Student: The target is a helix-turn-helix transcriptional regulator from Desulfovibrio, possibly just one domain of it. Its sequence is: MNQTAETARSYTPPAGRKYLFTDDLVRITGIPATTWQKWRSLKKGPPYRKLGRRPAYDPVDVQKWDEAQKIVTE

The starting binder is an antibody Fv: VH: EVKLEESGGGLVQPGGSMKLSCVASRFTFSDYYMNWVRQSPEKGLEWVAQILSADDDYATHYAESVKGRFTISRDDSKSSVYLQMNNLRAEDTGIYYCTGDEFRNWGQGTLVTVSA VL: DIVMTQAAPSVPVTPGESVSISCRSSKSLLSSFGVNLLYWFLQRPGQSPQLLIYRASNRASGVPDRFSGSGSGTAFTLRISRVEAEDVGVYYCMQGLEPPLTFGAGTKLELK

Here is the predicted structure of the unmutated complex.
């Protein structure tokens, strides 16, 4: 069915890349790099993998994690 | 208070090389991204290069105008970031600033003049 | 590359009055997370740039509340209320959305 509301938020990597690195996420979200590092050490935040020694994030996983952060206030 | 202090600028002929240094104090340097930004009358403020933290394996990014000629590096044990500049051109003349995370802190700048 | 345009090269102001400085980008700076990656700097004569506003509307530490940022997408405004003599200098906008990070040409604030 139509997922326009859910796909309105997009975690698109720079052209030619499949994954997001921490600096991409800082730019997209405004959340500081040190917070992403802390979340990784606490096993929080989106799932990630290592490409070499760099944490790398699948855009789909980031989008799912983002949706999971919603807290219903009603 | 965070302090950044650049050094190493001066006069150099076209085609020459120069290495800039920036020493940081009063923060956990190894956790933060670092940038070089330059300023000239002709082009104004121009981002030059960025080096990420150890957590990001010190990945680097460069402006297209300097790619292949400039190399940014860092030594976390000395709280220092460097800019090696090779094959310098007149267009590289300007004041070079090092800046920290989200451009919150800037050094006073060091002047690089590329002139015959 | 994202082009940052500050249409006014200078803006005259009388001390005590308010002023607005405009900045436009060639591409929306609003991230999918709802954050505008737009930054404002002041460079006073003989000094290095100083961050005033980050992410469009947040004042940096130590910046007086008479400085405020607003706007979204491709159009942004820096407002300075009750201008003081120390506010003279050149104001730059910068986009932080994607490399290469790019600056506007600057708007000089001048006392009449």
């Amino acid at each position: 069915m139509n997922q326009t509301a859910e796909t309105a938020r997009s975690y698109t990597p720079p052209a030619g890349r499949k994954y997001l690195f921490t600096d991409d996420l800082v730019r997209i979200t405004g959340i500081p790099a040190t917070t992403w590092q802390k979340w990784r050490s606490l096993k929080k935040g989106p799932p990630y993998r290592k490409l070499g020694r760099r944490p790398a994030y699948d855009p789909v996983d980031v989008q799912k994690w983002d949706e999971a952060q919603k807290i219903v206030t009603e | 208070e965070v302090k950044l202090e650049e050094s190493g600028g001066g006069l150099v002929q076209p085609g020459g090389s120069m290495k800039l240094s920036c020493v940081a104090s009063r923060f956990t340097f190894s956790d933060y991204y670092m940038n070089w930004v330059r300023q000239s009358p002709e082009k104004g403020l121009e981002w030059v290069a960025q080096i990420l933290s150890a957590d990001d394996d010190y990945a680097t990014h460069y402006a297209e105008s300097v790619k292949g000629r400039f190399t940014i590096s860092r030594d976390d044990s000395k709280s220092s970031v460097y800019l090696q500049m090779n094959n310098l051109r007149a267009e590289d003349t300007g004041i070079y600033y090092c800046t920290g995370d989200e451009f919150r802190n800037w050094g006073q700048g060091t002047l690089v003049t590329v002139s015959a | 590359d994202i082009v940052m345009t500050q249409a006014a090269p200078s803006v005259p102001v009388t001390p005590g009055e308010s002023v607005s400085i405009s900045c436009r980008s060639s591409k929306s700076l609003l991230s999918s997370f709802g954050v505008n990656l737009l930054y404002w700097f002041l460079q006073r004569p003989g000094q290095s740039p100083q961050l005033l506003i980050y992410r469009a509307s947040n004042r940096a530490s130590g910046v007086p509340d008479r400085f405020s940022g607003s706007g979204s997408g491709t159009a942004f405004t820096l407002r300075i209320s009750r201008v003081e003599a120390e506010d003279v200098g050149v104001y730059y906008c910068m986009q932080g959305l994607e490399p290469p990070l790019t600056f506007g040409a600057g708007t000089k604030l001048e006392l009449k």

Where is the site?

Tutor: It spans the helices and loop from Thr22 to Arg40, with Arg53, Arg54 and the N-terminal loop alongside. H: and L: mark the binder's heavy and light chains, each numbered sequentially; unprefixed residues are the target's. All structures and outcomes here are computed, not measured.

Student: Do H:Leu52Ile, L:Leu37Ala and L:Gly96Ser together improve affinity?

Tutor: No, predicted affinity drops sharply. H:Leu52 originally rests against Asp23, while the other two graze Arg27. The mutant has no reliable pose, and no single mutation can be blamed.

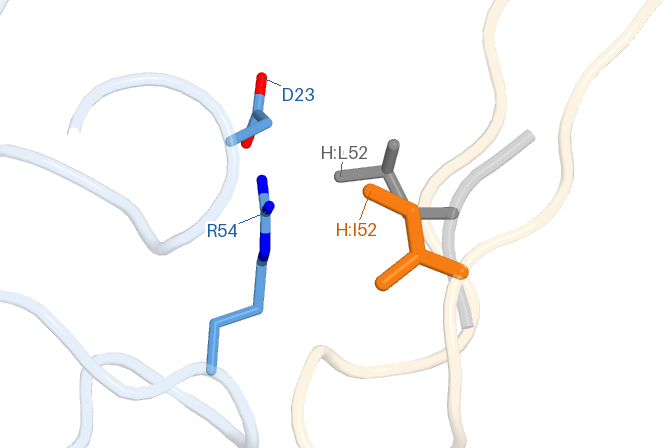
H:Leu52Ile beside Asp23 and Arg54, with the old side chain gray, the new one orange and target residues blue. Throughout, dashed lines are the polar contacts of just the one model drawn; only those that persist from model to model count as bonds in the text.

Student: Does H:Tyr33Gly improve or worsen binding?

Tutor: It worsens predicted binding. The tyrosine hydrogen-bonds to Asp23's backbone and packs against Asp23 and Ala33. Glycine has no side chain for either job, which probably explains why no convincing pose emerges.

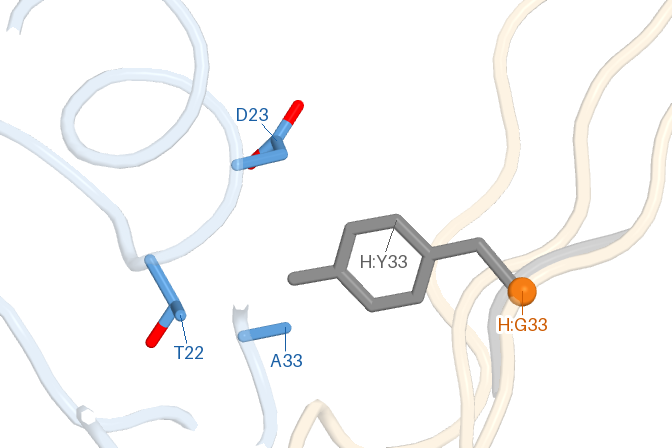
H:Tyr33Gly overlaid on the earlier pose, with Thr22, Asp23 and Ala33.

Student: Characterise the effect of L:Ser32Thr, L:Gly96Ser and L:Pro99Leu.

Tutor: Favourable: predicted binding improves greatly, making this the best design so far. L:Thr32 trades serine's hydrogen bond to Ser10 for a backbone bond to Arg9, and packs against Arg9, Ser10 and Tyr11. L:Ser96 still grazes Arg27, L:Leu99 still packs against it, and H:Glu102 gains contact with Pro32. Larger side chains may fit more snugly, but the credit belongs to the trio.

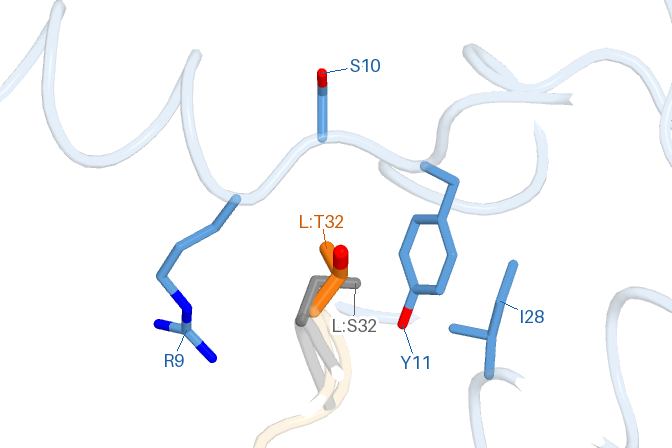
L:Ser32Thr with Arg9, Ser10, Tyr11 and Ile28.

Student: Does H:Tyr33Arg raise affinity?

Tutor: No, modelled affinity falls steeply, with no dependable pose. Although Asp23 is acidic, a flexible positive side chain apparently cannot replace tyrosine's ring packing and backbone bond.

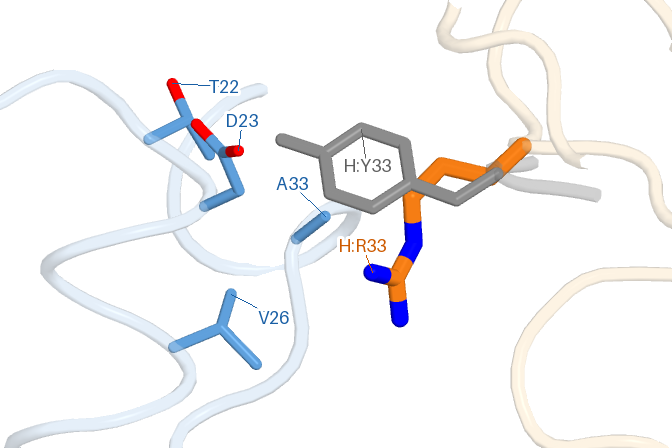
H:Tyr33Arg with Thr22, Asp23, Val26 and Ala33.

Student: Is L:Leu37Gln better or worse for binding?

Tutor: Better, by prediction, and it joins the best design so far. Leucine only brushes Arg27, Ile28 and Gly30, whereas glutamine hydrogen-bonds to the backbone of Val26 and Arg27. Its amide plausibly satisfies exposed carbonyls at the helix's end.

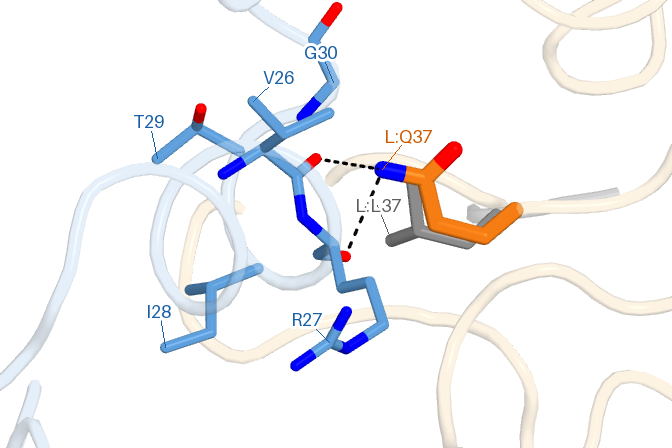
L:Leu37Gln with target residues Val26 through Gly30.

Student: How would you characterise H:Tyr32Asn, L:Ser31Leu and L:Phe33Trp?

Tutor: Unfavourable: predicted binding suffers badly, leaving no trustworthy pose. H:Tyr32 normally packs against Thr34, L:Ser31 bonds to Ile28's backbone, and L:Phe33 nestles among Ile28, Thr29, Ile31, Trp65 and Asp66. A lost ring, a lost hydroxyl or crowding could each be responsible.

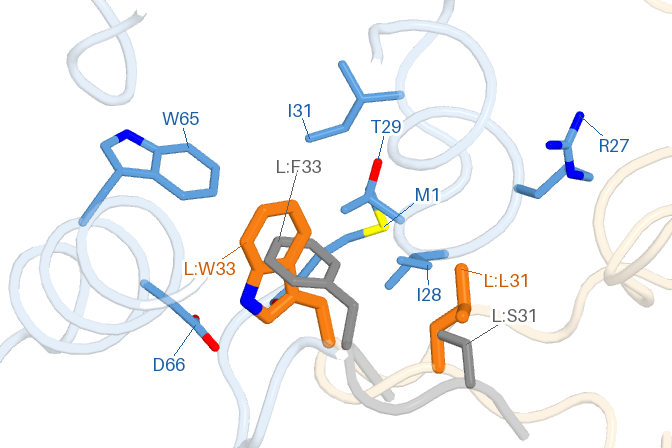
L:Phe33Trp and L:Ser31Leu overlaid on the earlier pose, near Ile28, Thr29, Ile31 and Trp65.

Student: Does affinity improve with H:Tyr32Ser, H:Asp56Tyr and L:Glu98Gln?

Tutor: No, expected affinity drops sharply, and placement is uncertain. The mutant gives up the ring against Thr34 and H:Asp56's salt bridge with Arg54, either of which could matter. L:Glu98 only skims Arg27 to begin with.

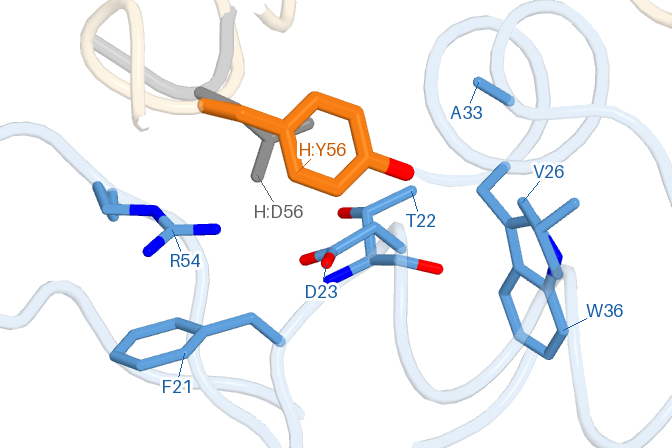
H:Asp56Tyr overlaid on the earlier pose, near Thr22, Asp23 and Arg54.

Student: Do H:Glu102Thr, L:Thr32Asp and L:Leu97Arg help or hurt binding?

Tutor: They hurt predicted binding considerably. H:Thr102 keeps the Pro32 contact, but L:Asp32 exchanges its Arg9 contacts for a backbone bond with Ile28. L:Arg97, like leucine, grazes Arg27, possibly adding charge repulsion. L:Gln37 also loses its Val26 bond.

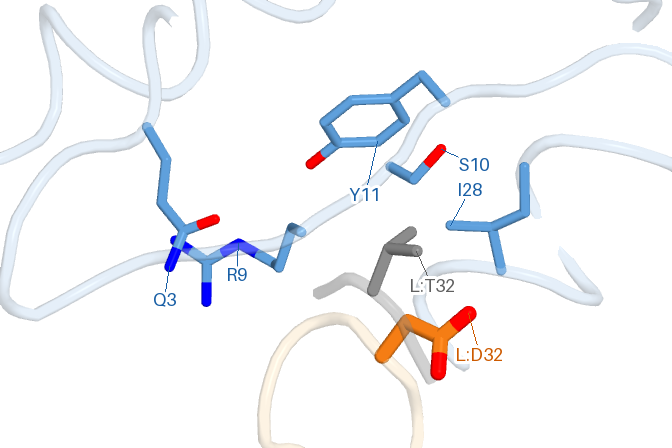
L:Thr32Asp with Arg9, Ser10, Tyr11 and Ile28.

Student: Describe the effect of H:Tyr33Met, L:Gly34Asp and L:Leu99Pro.

Tutor: Unfavourable: modelled binding suffers greatly. L:Asp34 forms a salt bridge with Arg9 where glycine has no steady contact, and L:Pro99 still meets Arg27. However, H:Met33 loses Asp23 and scarcely reaches Ala33. Losing tyrosine is a likely cause, though this mutant doesn't isolate it.

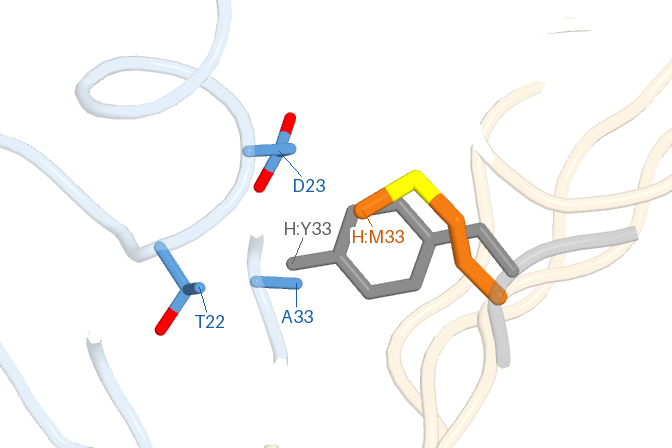
H:Tyr33Met with Thr22, Asp23 and Ala33.

Student: Do H:Tyr32Ser, H:Asp56Gln and L:Gln37Ser increase affinity?

Tutor: No, predicted affinity falls steeply, and the binder sits differently. H:Ser32 leaves Thr34, H:Gln56 moves from Arg54 to Arg17, Lys18 and Tyr19, and L:Ser37 merely brushes Thr12 instead of bonding to Val26 and Arg27. Removing these anchors together may destabilise the original pose.

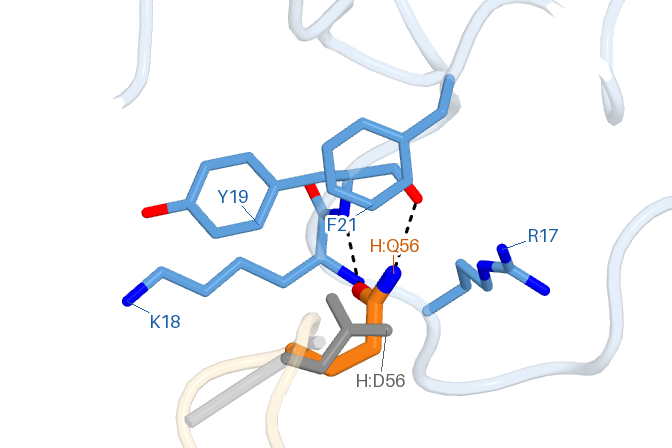
H:Asp56Gln near Arg17, Lys18 and Tyr19, with the old binder overlaid on the new pose.

Student: Do H:Glu102Asp, L:Thr32Ser and L:Gln37Leu improve or worsen binding?

Tutor: They worsen it markedly in the prediction. H:Asp102 still touches Pro32, L:Ser32 shifts from Arg9 to Ser10, and L:Leu37 forfeits both backbone bonds. Elsewhere, H:His61 loses a hydrogen bond to Asp23 and H:Asp57 its packing against Arg53, so the cost may be spread out.

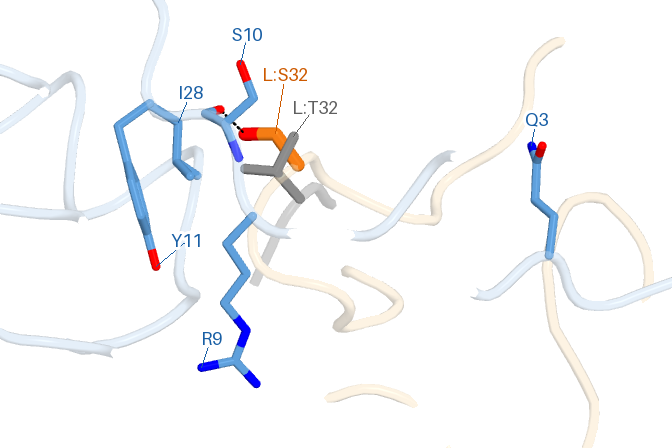
L:Thr32Ser with Arg9, Ser10, Tyr11 and Ile28.

Student: Characterise H:Asp57Asn, L:Thr32Ser and L:Gln37Ile.

Tutor: Neutral: predicted binding is about unaltered, so the best design so far stays. H:Asn57 trades the Arg53 salt bridge for a bond to Gly52's backbone. L:Ser32 again shifts to Ser10, L:Ile37 loses glutamine's bonds, and L:Val35 gains packing against Thr29. Gains may offset losses, but the contacts don't clearly explain why this fares so much better than the previous mutant.

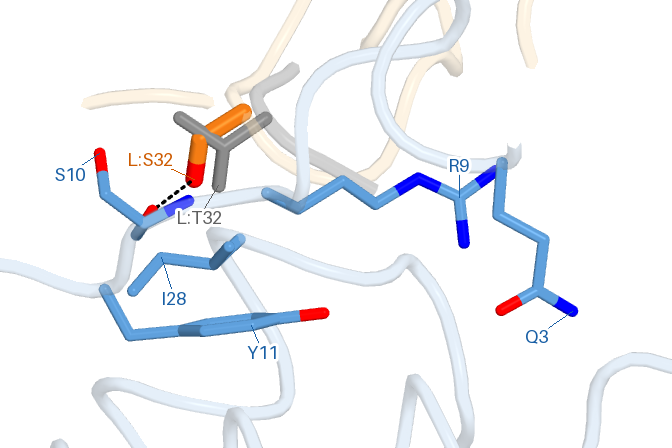
L:Thr32Ser with Gln3, Arg9, Ser10, Tyr11 and Ile28.

Student: Does L:Gln37Tyr improve affinity?

Tutor: No, computed affinity drops sharply, without a credible pose. Glutamine's bonds to Val26 and Arg27 cannot be the whole story, since leucine and isoleucine dock without them. The ring is probably too bulky here.

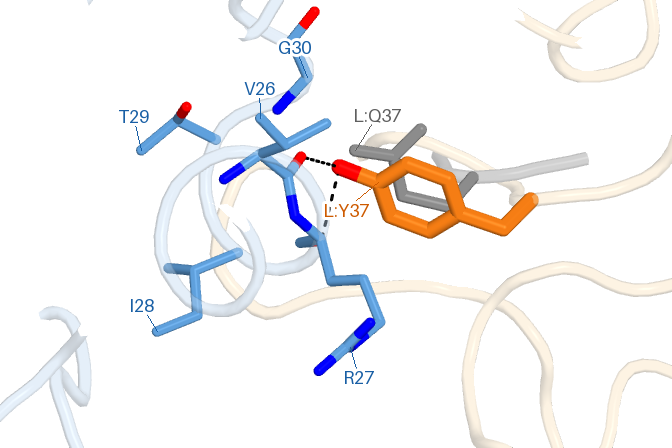
L:Gln37Tyr with target residues Val26 through Gly30.

Student: Does H:Tyr33His strengthen or weaken binding?

Tutor: It greatly weakens predicted binding. Histidine still packs against Asp23 and Ala33 but misses the backbone bond, and H:Asp56 loses its backbone bond to Arg54. A ring alone seems insufficient without tyrosine's reach and hydroxyl.

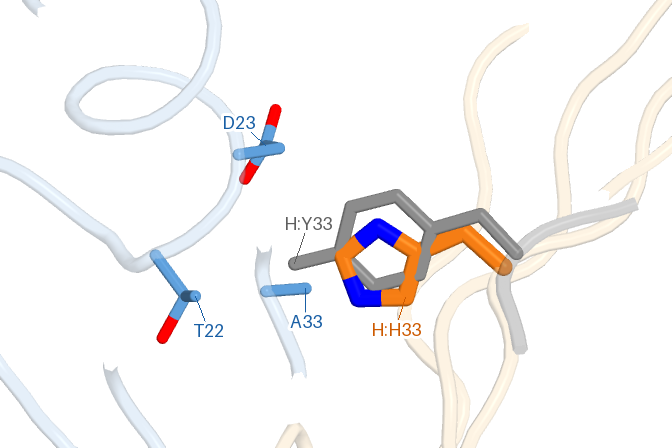
H:Tyr33His with Thr22, Asp23 and Ala33.

Student: What is the effect of H:Asp101Glu?

Tutor: Neutral: expected binding barely changes, and the mutation isn't kept. Aspartate has no steady contact, while the longer glutamate reaches Ala33's backbone. L:Gln37 loses its Val26 bond, perhaps cancelling that gain.

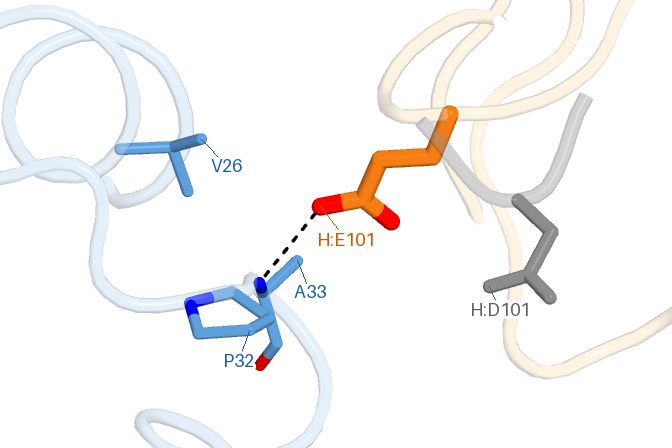
H:Asp101Glu with Val26, Pro32 and Ala33.

Student: Does L:Phe33Asp improve affinity?

Tutor: No, predicted affinity falls steeply, and no reliable pose remains. Phenylalanine fills a largely hydrophobic patch formed by Ile28, Thr29, Ile31 and Trp65. Aspartate would presumably lose that packing and bring negative charge near Asp66.

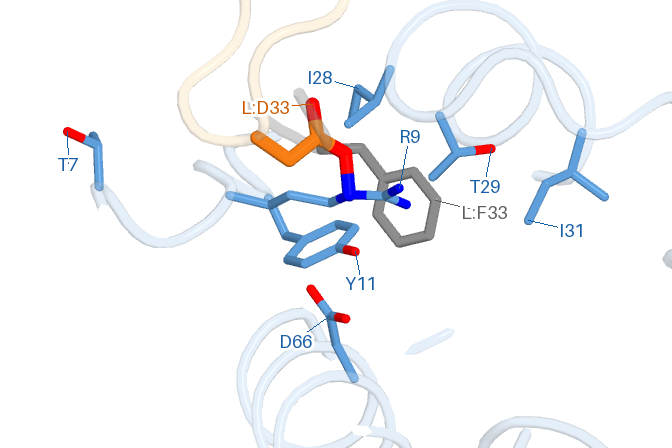
L:Phe33Asp with Ile28, Thr29, Ile31 and Asp66.

Student: Which design is best overall?

Tutor: The one carrying L:Ser32Thr, L:Leu37Gln, L:Gly96Ser and L:Pro99Leu. It is predicted to bind far better than the start, with moderate confidence in its interface: VH: EVKLEESGGGLVQPGGSMKLSCVASRFTFSDYYMNWVRQSPEKGLEWVAQILSADDDYATHYAESVKGRFTISRDDSKSSVYLQMNNLRAEDTGIYYCTGDEFRNWGQGTLVTVSA VL: DIVMTQAAPSVPVTPGESVSISCRSSKSLLSTFGVNQLYWFLQRPGQSPQLLIYRASNRASGVPDRFSGSGSGTAFTLRISRVEAEDVGVYYCMQSLELPLTFGAGTKLELK

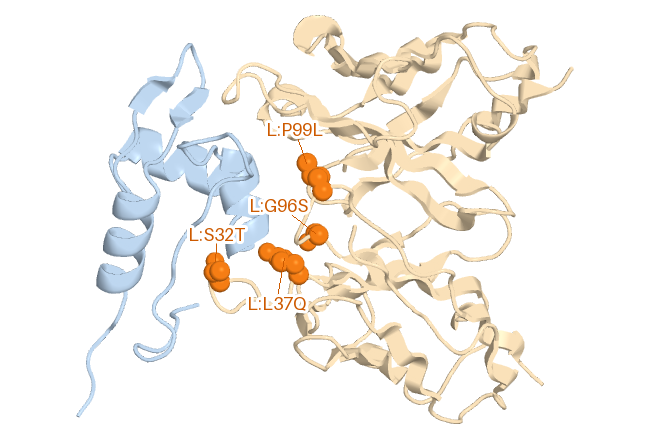
The final complex, with the target pale blue, the binder pale orange and changed side chains as orange spheres.

Student: What does this target want from a binder?

Tutor: The predictions favour two aromatic anchors: H:Tyr33, packing against Asp23 and bonding to its backbone, and L:Phe33, in the patch around Ile28 and Trp65. They also favour L:Gln37's amide beside the Val26 and Arg27 backbone, and L:Thr32, L:Ser96 and L:Leu99 as a group.

Acidic H:Asp55, H:Asp56 and H:Asp57 complement Arg40, Arg54 and Arg53 respectively, though the last salt bridge seems negotiable. H:Tyr32 against Thr34, H:Glu102 against Pro32 and L:Ser31's hydroxyl beside Ile28 look worth keeping, although they change only alongside other mutations.

Avoid replacing H:Tyr33, putting an acid in place of L:Phe33, or putting a bulky ring in place of L:Gln37. An added hydrogen bond or salt bridge does not by itself ensure better predicted binding.